# Mutations in a minibinder against a fructose phosphotransferase

The starting design is a 94-residue helical minibinder modelled against protein-N(pi)-phosphohistidine--D-fructose phosphotransferase from Vibrionaceae, whose sequence here may represent a single domain. All structures and binding effects described come from computation rather than measurement.

Target: MKVVAITACHTGIAHCYMAADRLVEAARTLNIQIKVETQGAMGIENKISEREFDSADHILLATEITPSESDRYAGKTLTITSVQEAINHPIALLKKFK

Starting design: SEERRIRRMVEALLENIQIIYENPGMPPHVKDRIVRAIAHVVKELIKNPRVRGAVPASSARMEELINAFQAGRGVTVDRMIDELEAYLKELAAQ

Predicted complex (target, then binder):
């Protein structure tokens, strides 16, 4: 099972990086393949390609703002949550995909 | 106003520093990434003449320190965050 995720925050620099790390750790625990892109003060990092969006089984947005370059997943089914939920309950979030 | 926007940015940056201190178990690579992002924003803030003019000696010193940190020239993550916090607090007091 392959998951791609975006964490995006407006002014909370720490939270988007913390959320990304929490999701990676939780995916490792659950034996889930994940790639997490961050969109913060440094711009887009660990960017998910169109091919990676196309091949993913699930797309997770853990966001406080609308992510940039959303055309990459236009028309695809999304799971949308908050950055705080991804920080606090990352395992519960990813278990929903199983 | 521009002054109000600067104040809100300084407050937001200080809040992000407090998140690091409130999470001592944070993995080092996450802490490094956050500190680099804060340093980047502070370097952009210093370009503003109102900011630089408020604390000119401190702004020049902070810019030099951030440049060294970004170049990997002997500035530790812990030193960088301590200096960023001190600068932002000095700026907030203006």
């Amino acid at each position: 099972m392959k998951v791609v995720a975006i964490t995006a925050c407006h002014t909370g620099i720490a939270h988007c990086y913390m959320a990304a790390d929490r999701l990676v750790e939780a995916a490792r625990t659950l034996n889930i393949q994940i790639k997490v892109e961050t969109q913060g003060a440094m711009g887009i990092e660990n960017k998910i390609s169109e091919r990676e969006f196309d091949s993913a089984d699930h797309i997770l947005l853990a966001t406080e703002i609308t992510p940039s370059e959303s055309d990459r997943y236009a028309g695809k089914t999304l799971t949308i949550t908050s950055v705080q939920e991804a920080i606090n309950h990352p395992i519960a979030l990813l278990k929903k995909f199983k | 106003s521009e002054e109000r926007r600067i104040r809100r940015m300084v407050e937001a940056l200080l809040e992000n520093i407090q998140i690091i201190y409130e999470n001592p178990g944070m993995p080092p690579h996450v802490k490094d990434r956050i500190v680099r992002a804060i340093a980047h924003v502070v370097k952009e803030l210093i370009k503003n003449p109102r900011v630089r003019g408020a604390v000119p000696a401190s702004s020049a010193r902070m810019e030099e320190l951030i440049n060294a940190f970004q170049a990997g020239r002997g500035v530790t993550v812990d030193r960088m965050i301590d200096e960023l916090e001190a600068y932002l607090k000095e700026l907030a007091a203006q």

The binder's first two helices and their connecting loop cover a largely nonpolar patch. Binder N16, I19, M26, V30, I34 and I38 lie across target I13, A14, H15, Y17 and M18, and binder A37 and H40 meet target M42. Binder N16 hydrogen-bonds to the target A14 backbone and binder H29 to target D21, while binder R33 forms a salt bridge with target E45.

All mutations are in the binder. Each mutant is made from and compared with the incumbent, the best design so far.

## I19→P, P27→A, R33→H and R36→Y

With I19→P, P27→A, R33→H and R36→Y together, predicted affinity falls sharply. Isoleucine 19 in helix 1 covers target A14, H15 and M18, but proline reaches only A14 and may distort the helix. H33 keeps target Y17 but loses the E45 salt bridge. Positions 27 and 36 stay marginal. The damage cannot be assigned to one mutation.

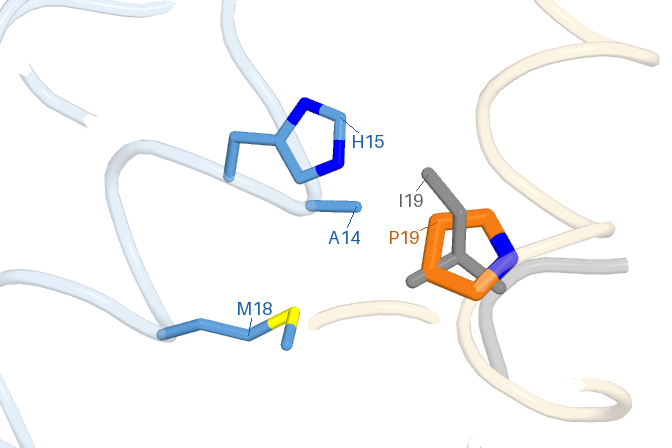
I19→P beside target A14, H15 and M18, with the old side chain gray, the new one orange and target residues blue. Throughout, dashed lines are the polar contacts of just the one model drawn; the text follows the consensus of the predictions, so the two can differ.

## R33→K

The R33→K mutant ranks better and becomes the incumbent. Like arginine, this helix 2 lysine lies against target Y17 and pairs with target E45. The unchanged contacts do not explain the gain, though the slimmer side chain may fit more easily.

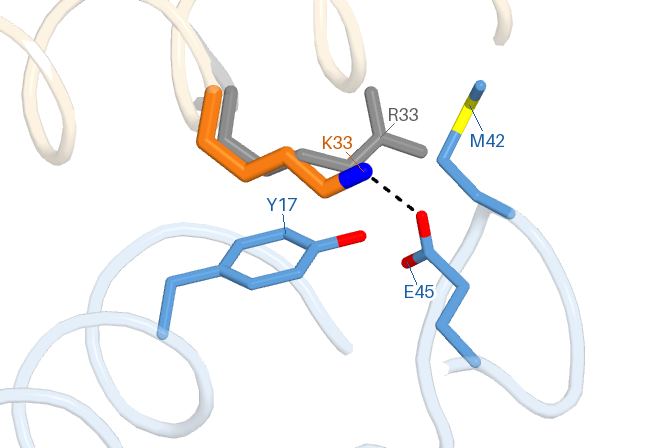
R33→K with target Y17, M42 and E45.

## I38→L

I38→L strengthens the modelled interaction and is carried forward. Both isomers touch target I13 from helix 2, but with leucine, binder I34 also reaches target I13 and M18, and binder R36 engages target M42. Moving the branch away from the backbone may let the helix settle more closely.

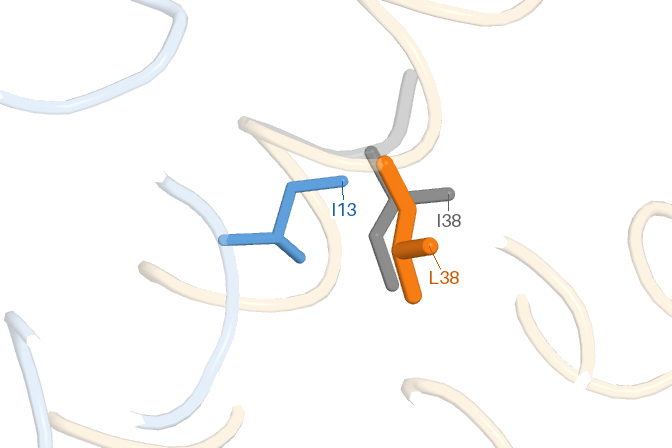
I38→L next to target I13.

## H29→R

H29→R leaves predicted affinity about level and is not kept. At the start of helix 2, a hydrogen bond to target D21 becomes a salt bridge. The added charge may bring little because water competes for such pairs at an interface's edge.

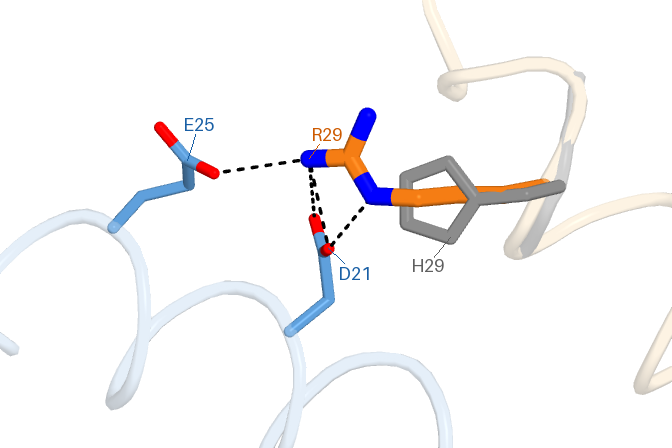
H29→R with target D21 and E25.

## K33→R

The reversion K33→R underperforms in silico. Arginine retains target Y17 and the E45 salt bridge, but lacks the contact with target M42 that lysine has in the incumbent. The contacts that binder I34 and R36 gained alongside L38 also disappear, suggesting that the broader guanidinium group hinders close seating of helix 2. Lysine stays.

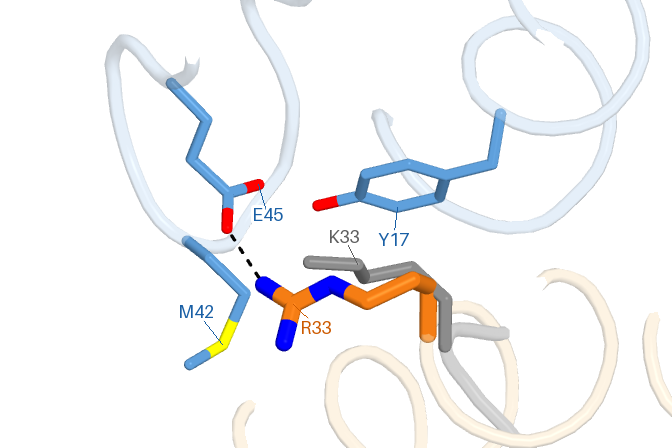
K33→R among target Y17, M42 and E45.

## P27→Q

P27→Q makes little difference to the ranking, so proline remains. Either loop residue only grazes target D21, which probably leaves little to gain or lose.

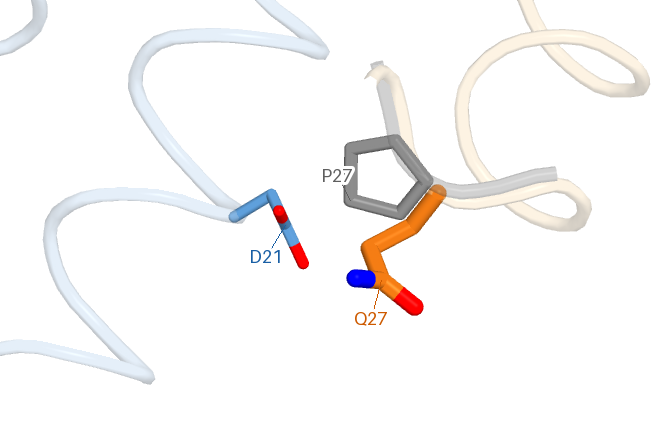
P27→Q near target D21.

## N16→Y, I19→A, N23→D and H40→L

Combining N16→Y, I19→A, N23→D and H40→L makes the modelled interaction much weaker. Y16 preserves the incumbent's hydrogen bond to target T11 and its contacts with I13 and A14, but loses the bond to the A14 backbone. A19 no longer holds target A14, H15 or M18, and D23 gives up a faint M18 contact.

L40 still meets target M42, but binder A37 loses that residue and binder M26 loses target M18. Weakened anchoring of helix 1 is a plausible cause, though no mutation is isolated.

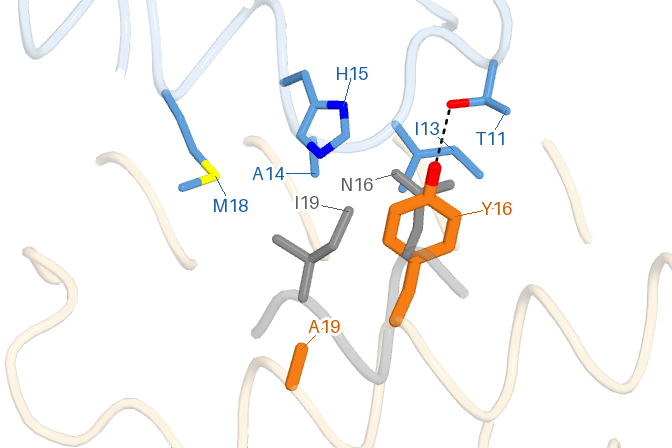
N16→Y and I19→A with target T11, I13, A14, H15 and M18.

## A37→Y

A37→Y is expected to hurt badly. Alanine on helix 2 sits against target I13 and M42, whereas the tyrosine mutant cannot be placed reliably on the target. The ring is probably too large for this close approach.

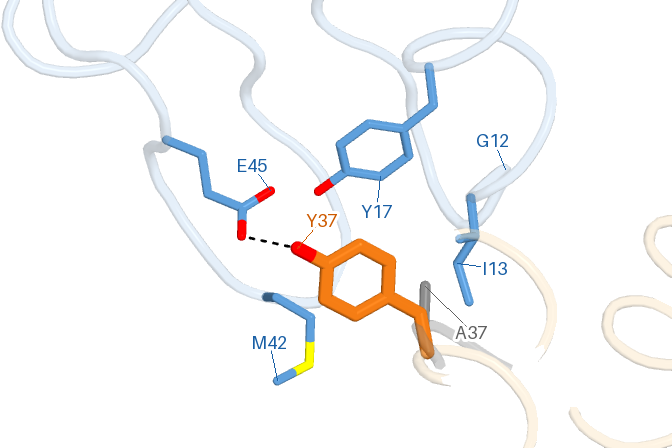
A37→Y amid target G12, I13, Y17, M42 and E45.

## M26→R, H29→K, I34→T and L38→I

The mutant carrying M26→R, H29→K, I34→T and L38→I ranks far worse. R26 still touches target M18, and K29 forms a salt bridge with target D21. However, where I34 spans target I13, A14, Y17 and M18, threonine retains only A14. I38 keeps target I13 but undoes an earlier gain.

Binder I19, R36 and A37 also lose target M18, M42 and I13, respectively. A hydroxyl in the nonpolar center may be costly, but its share is unknown.

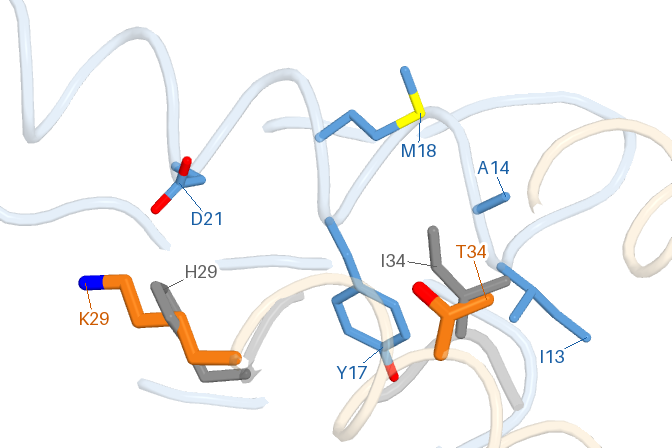
I34→T and H29→K with target I13, A14, Y17, M18 and D21.

## L13→F, I34→V, A54→R and Y87→F

Predicted affinity rises with L13→F, I34→V, A54→R and Y87→F, and all four enter the incumbent. On helix 1, binder F13 rests against target I13, which leucine only brushes. V34 gives up target M18 but keeps I13, A14 and Y17, more than the similarly shaped, polar threonine does. Positions 54 and 87, in helices 3 and 5, stay off the interface before and after. Fuller burial of target I13 could explain the gain, but no mutant tests F13 alone.

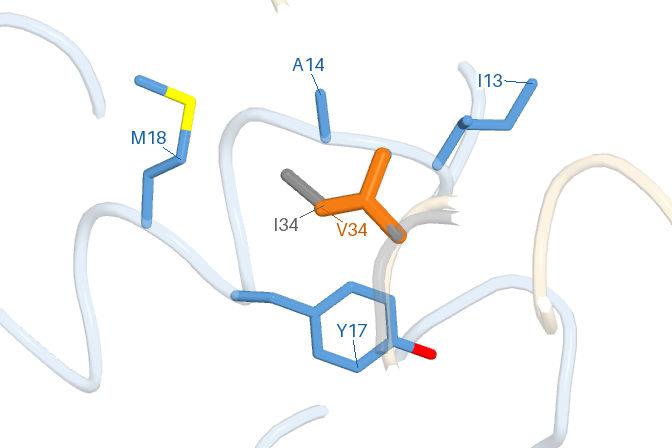
I34→V with target I13, A14, Y17 and M18.

## H29→K

On its own, H29→K performs about as well in silico as the incumbent, which is retained. The hydrogen bond to target D21 gives way to a glancing contact. Together with the arginine result, this suggests that the pairing contributes little.

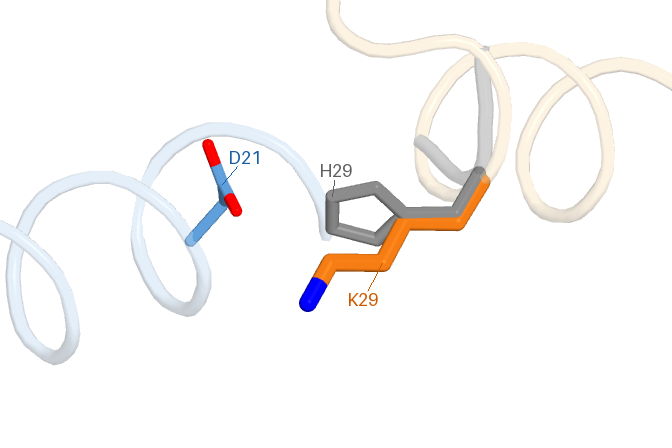
H29→K beside target D21.

## I19→V, M26→F, V30→Y and R36→A

Predicted affinity drops steeply with I19→V, M26→F, V30→Y and R36→A, and no dependable binding arrangement emerges. In the incumbent, positions 19, 26 and 30 surround target M18, while R36 touches target M42. Adding two rings and shortening residue 19 may spoil the fit around M18, but the new contacts are unknown.

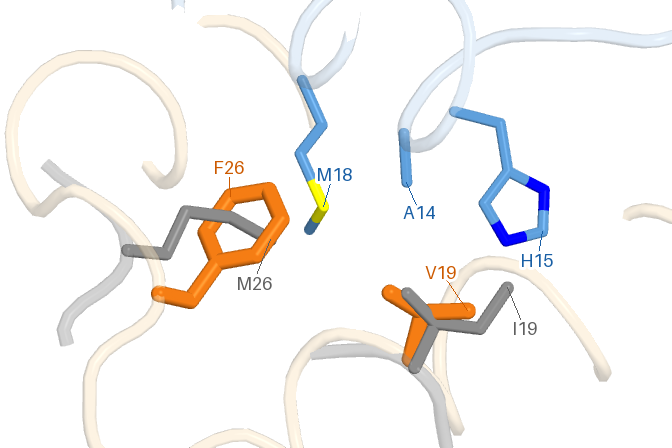
I19→V and M26→F with target A14, H15 and M18.

## F13→M, K33→A, A37→M and L38→M

The combination F13→M, K33→A, A37→M and L38→M underperforms by a wide margin in silico, leaving its position on the target uncertain. Binder F13, A37 and L38 all touch target I13 in the incumbent. Alanine at 33 cannot form the salt bridge with target E45, and methionine at 37 may crowd target I13, Y17 and M42. These possible causes cannot be separated.

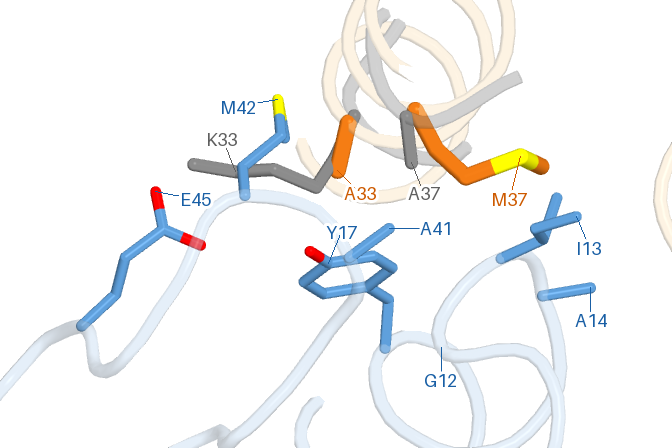
A37→M and K33→A, laid onto the earlier design's pose, with target G12, I13, A14, Y17, A41, M42 and E45.

## I19→M

I19→M weakens the modelled interaction and is dropped. Methionine reaches target A14, H15 and M18 just as isoleucine does, so the contacts offer no explanation. Its flexible chain may cost more to hold in place.

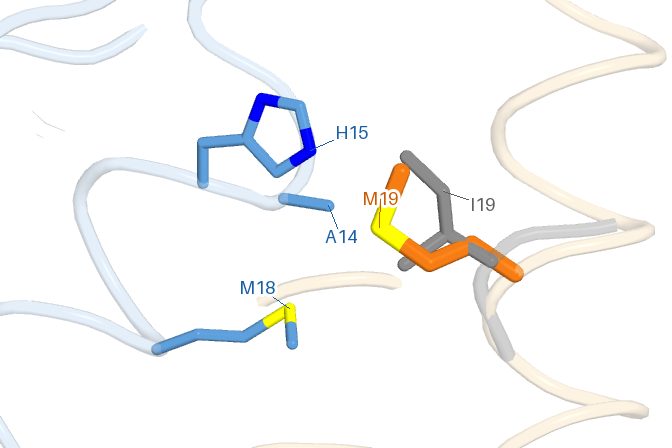
I19→M against target A14, H15 and M18.

## V30→W

V30→W ranks much worse. Valine on helix 2 fits against target Y17, M18 and D21. Tryptophan keeps Y17 and M18, leaves D21, and adds contact with A14, including a backbone hydrogen bond. Binder N23 gains target M18, but binder N16 loses its bond to target T11, I19 loses target M18, and K33 loses target M42. The indole appears to win its contacts at its neighbors' expense.

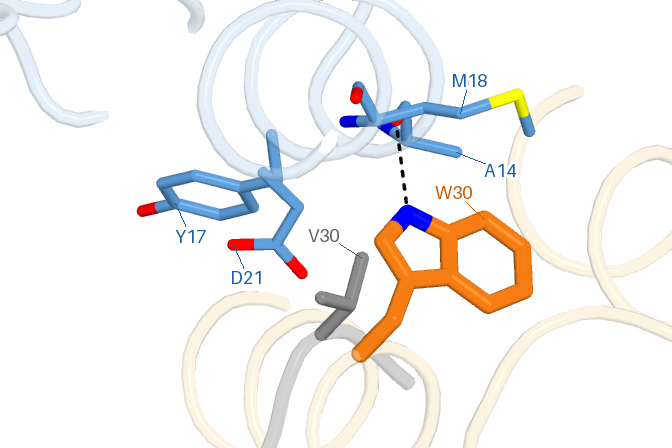
V30→W with target A14, Y17, M18 and D21.

## A37→T

With A37→T, predicted affinity is essentially unchanged, and alanine stays. Threonine keeps target I13, Y17 and M42, although binder K33 and R36 lose M42 and binder H40 loses a hydrogen bond to the target A41 backbone. The site apparently has room for a modest enlargement.

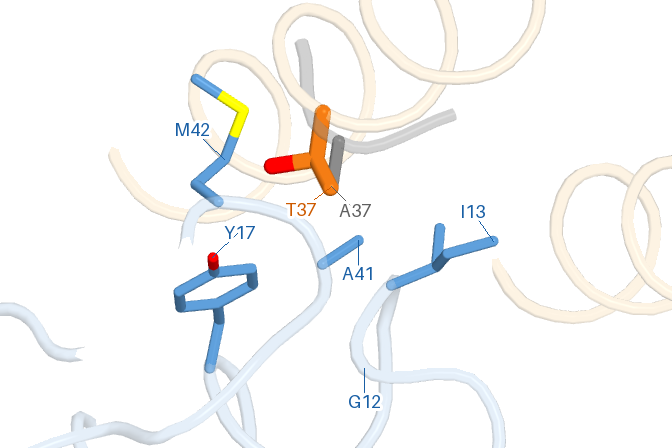
A37→T with target G12, I13, Y17, A41 and M42.

## The resulting design

The best design carries L13→F, R33→K, I34→V, I38→L, A54→R and Y87→F. It ranks far better than the start, and its interface is predicted with confidence.

Final sequence: SEERRIRRMVEAFLENIQIIYENPGMPPHVKDKVVRALAHVVKELIKNPRVRGRVPASSARMEELINAFQAGRGVTVDRMIDELEAFLKELAAQ

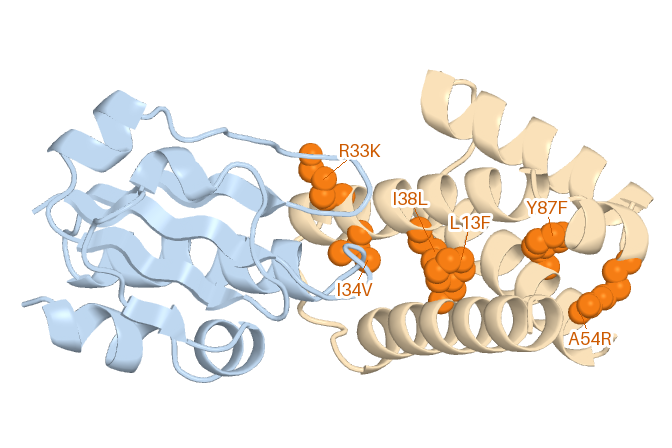
The final complex, with the target pale blue, the binder pale orange and side chains that differ from the start as orange spheres.

## What the predictions favor

The predictions favor closely fitted nonpolar cover over target I13, A14, Y17, M18 and M42. Binder F13, V34, A37, L38 and V41 surround target I13, while binder I19, M26 and V30 enclose target M18. Single mutations support leucine over isoleucine at 38, isoleucine over methionine at 19, and compact side chains at 30 and 37. Phenylalanine at 13 and valine at 34 are supported only as part of a group.

Among polar positions, lysine is preferred to arginine at 33, where it pairs with target E45 and lies along Y17 and M42. Binder N16 hydrogen-bonds to target T11 and the A14 backbone, and binder H40 to the target A41 backbone, though neither is tested alone. Positions 27 and 29, near target D21, tolerate the replacements tried without benefit.

The clearest thing to avoid is a large aromatic ring at 30 or 37. Proline or a shorter side chain at 19, threonine at 34 and loss of the charge at 33 also warrant caution, though each appears only in combinations predicted to bind much more weakly.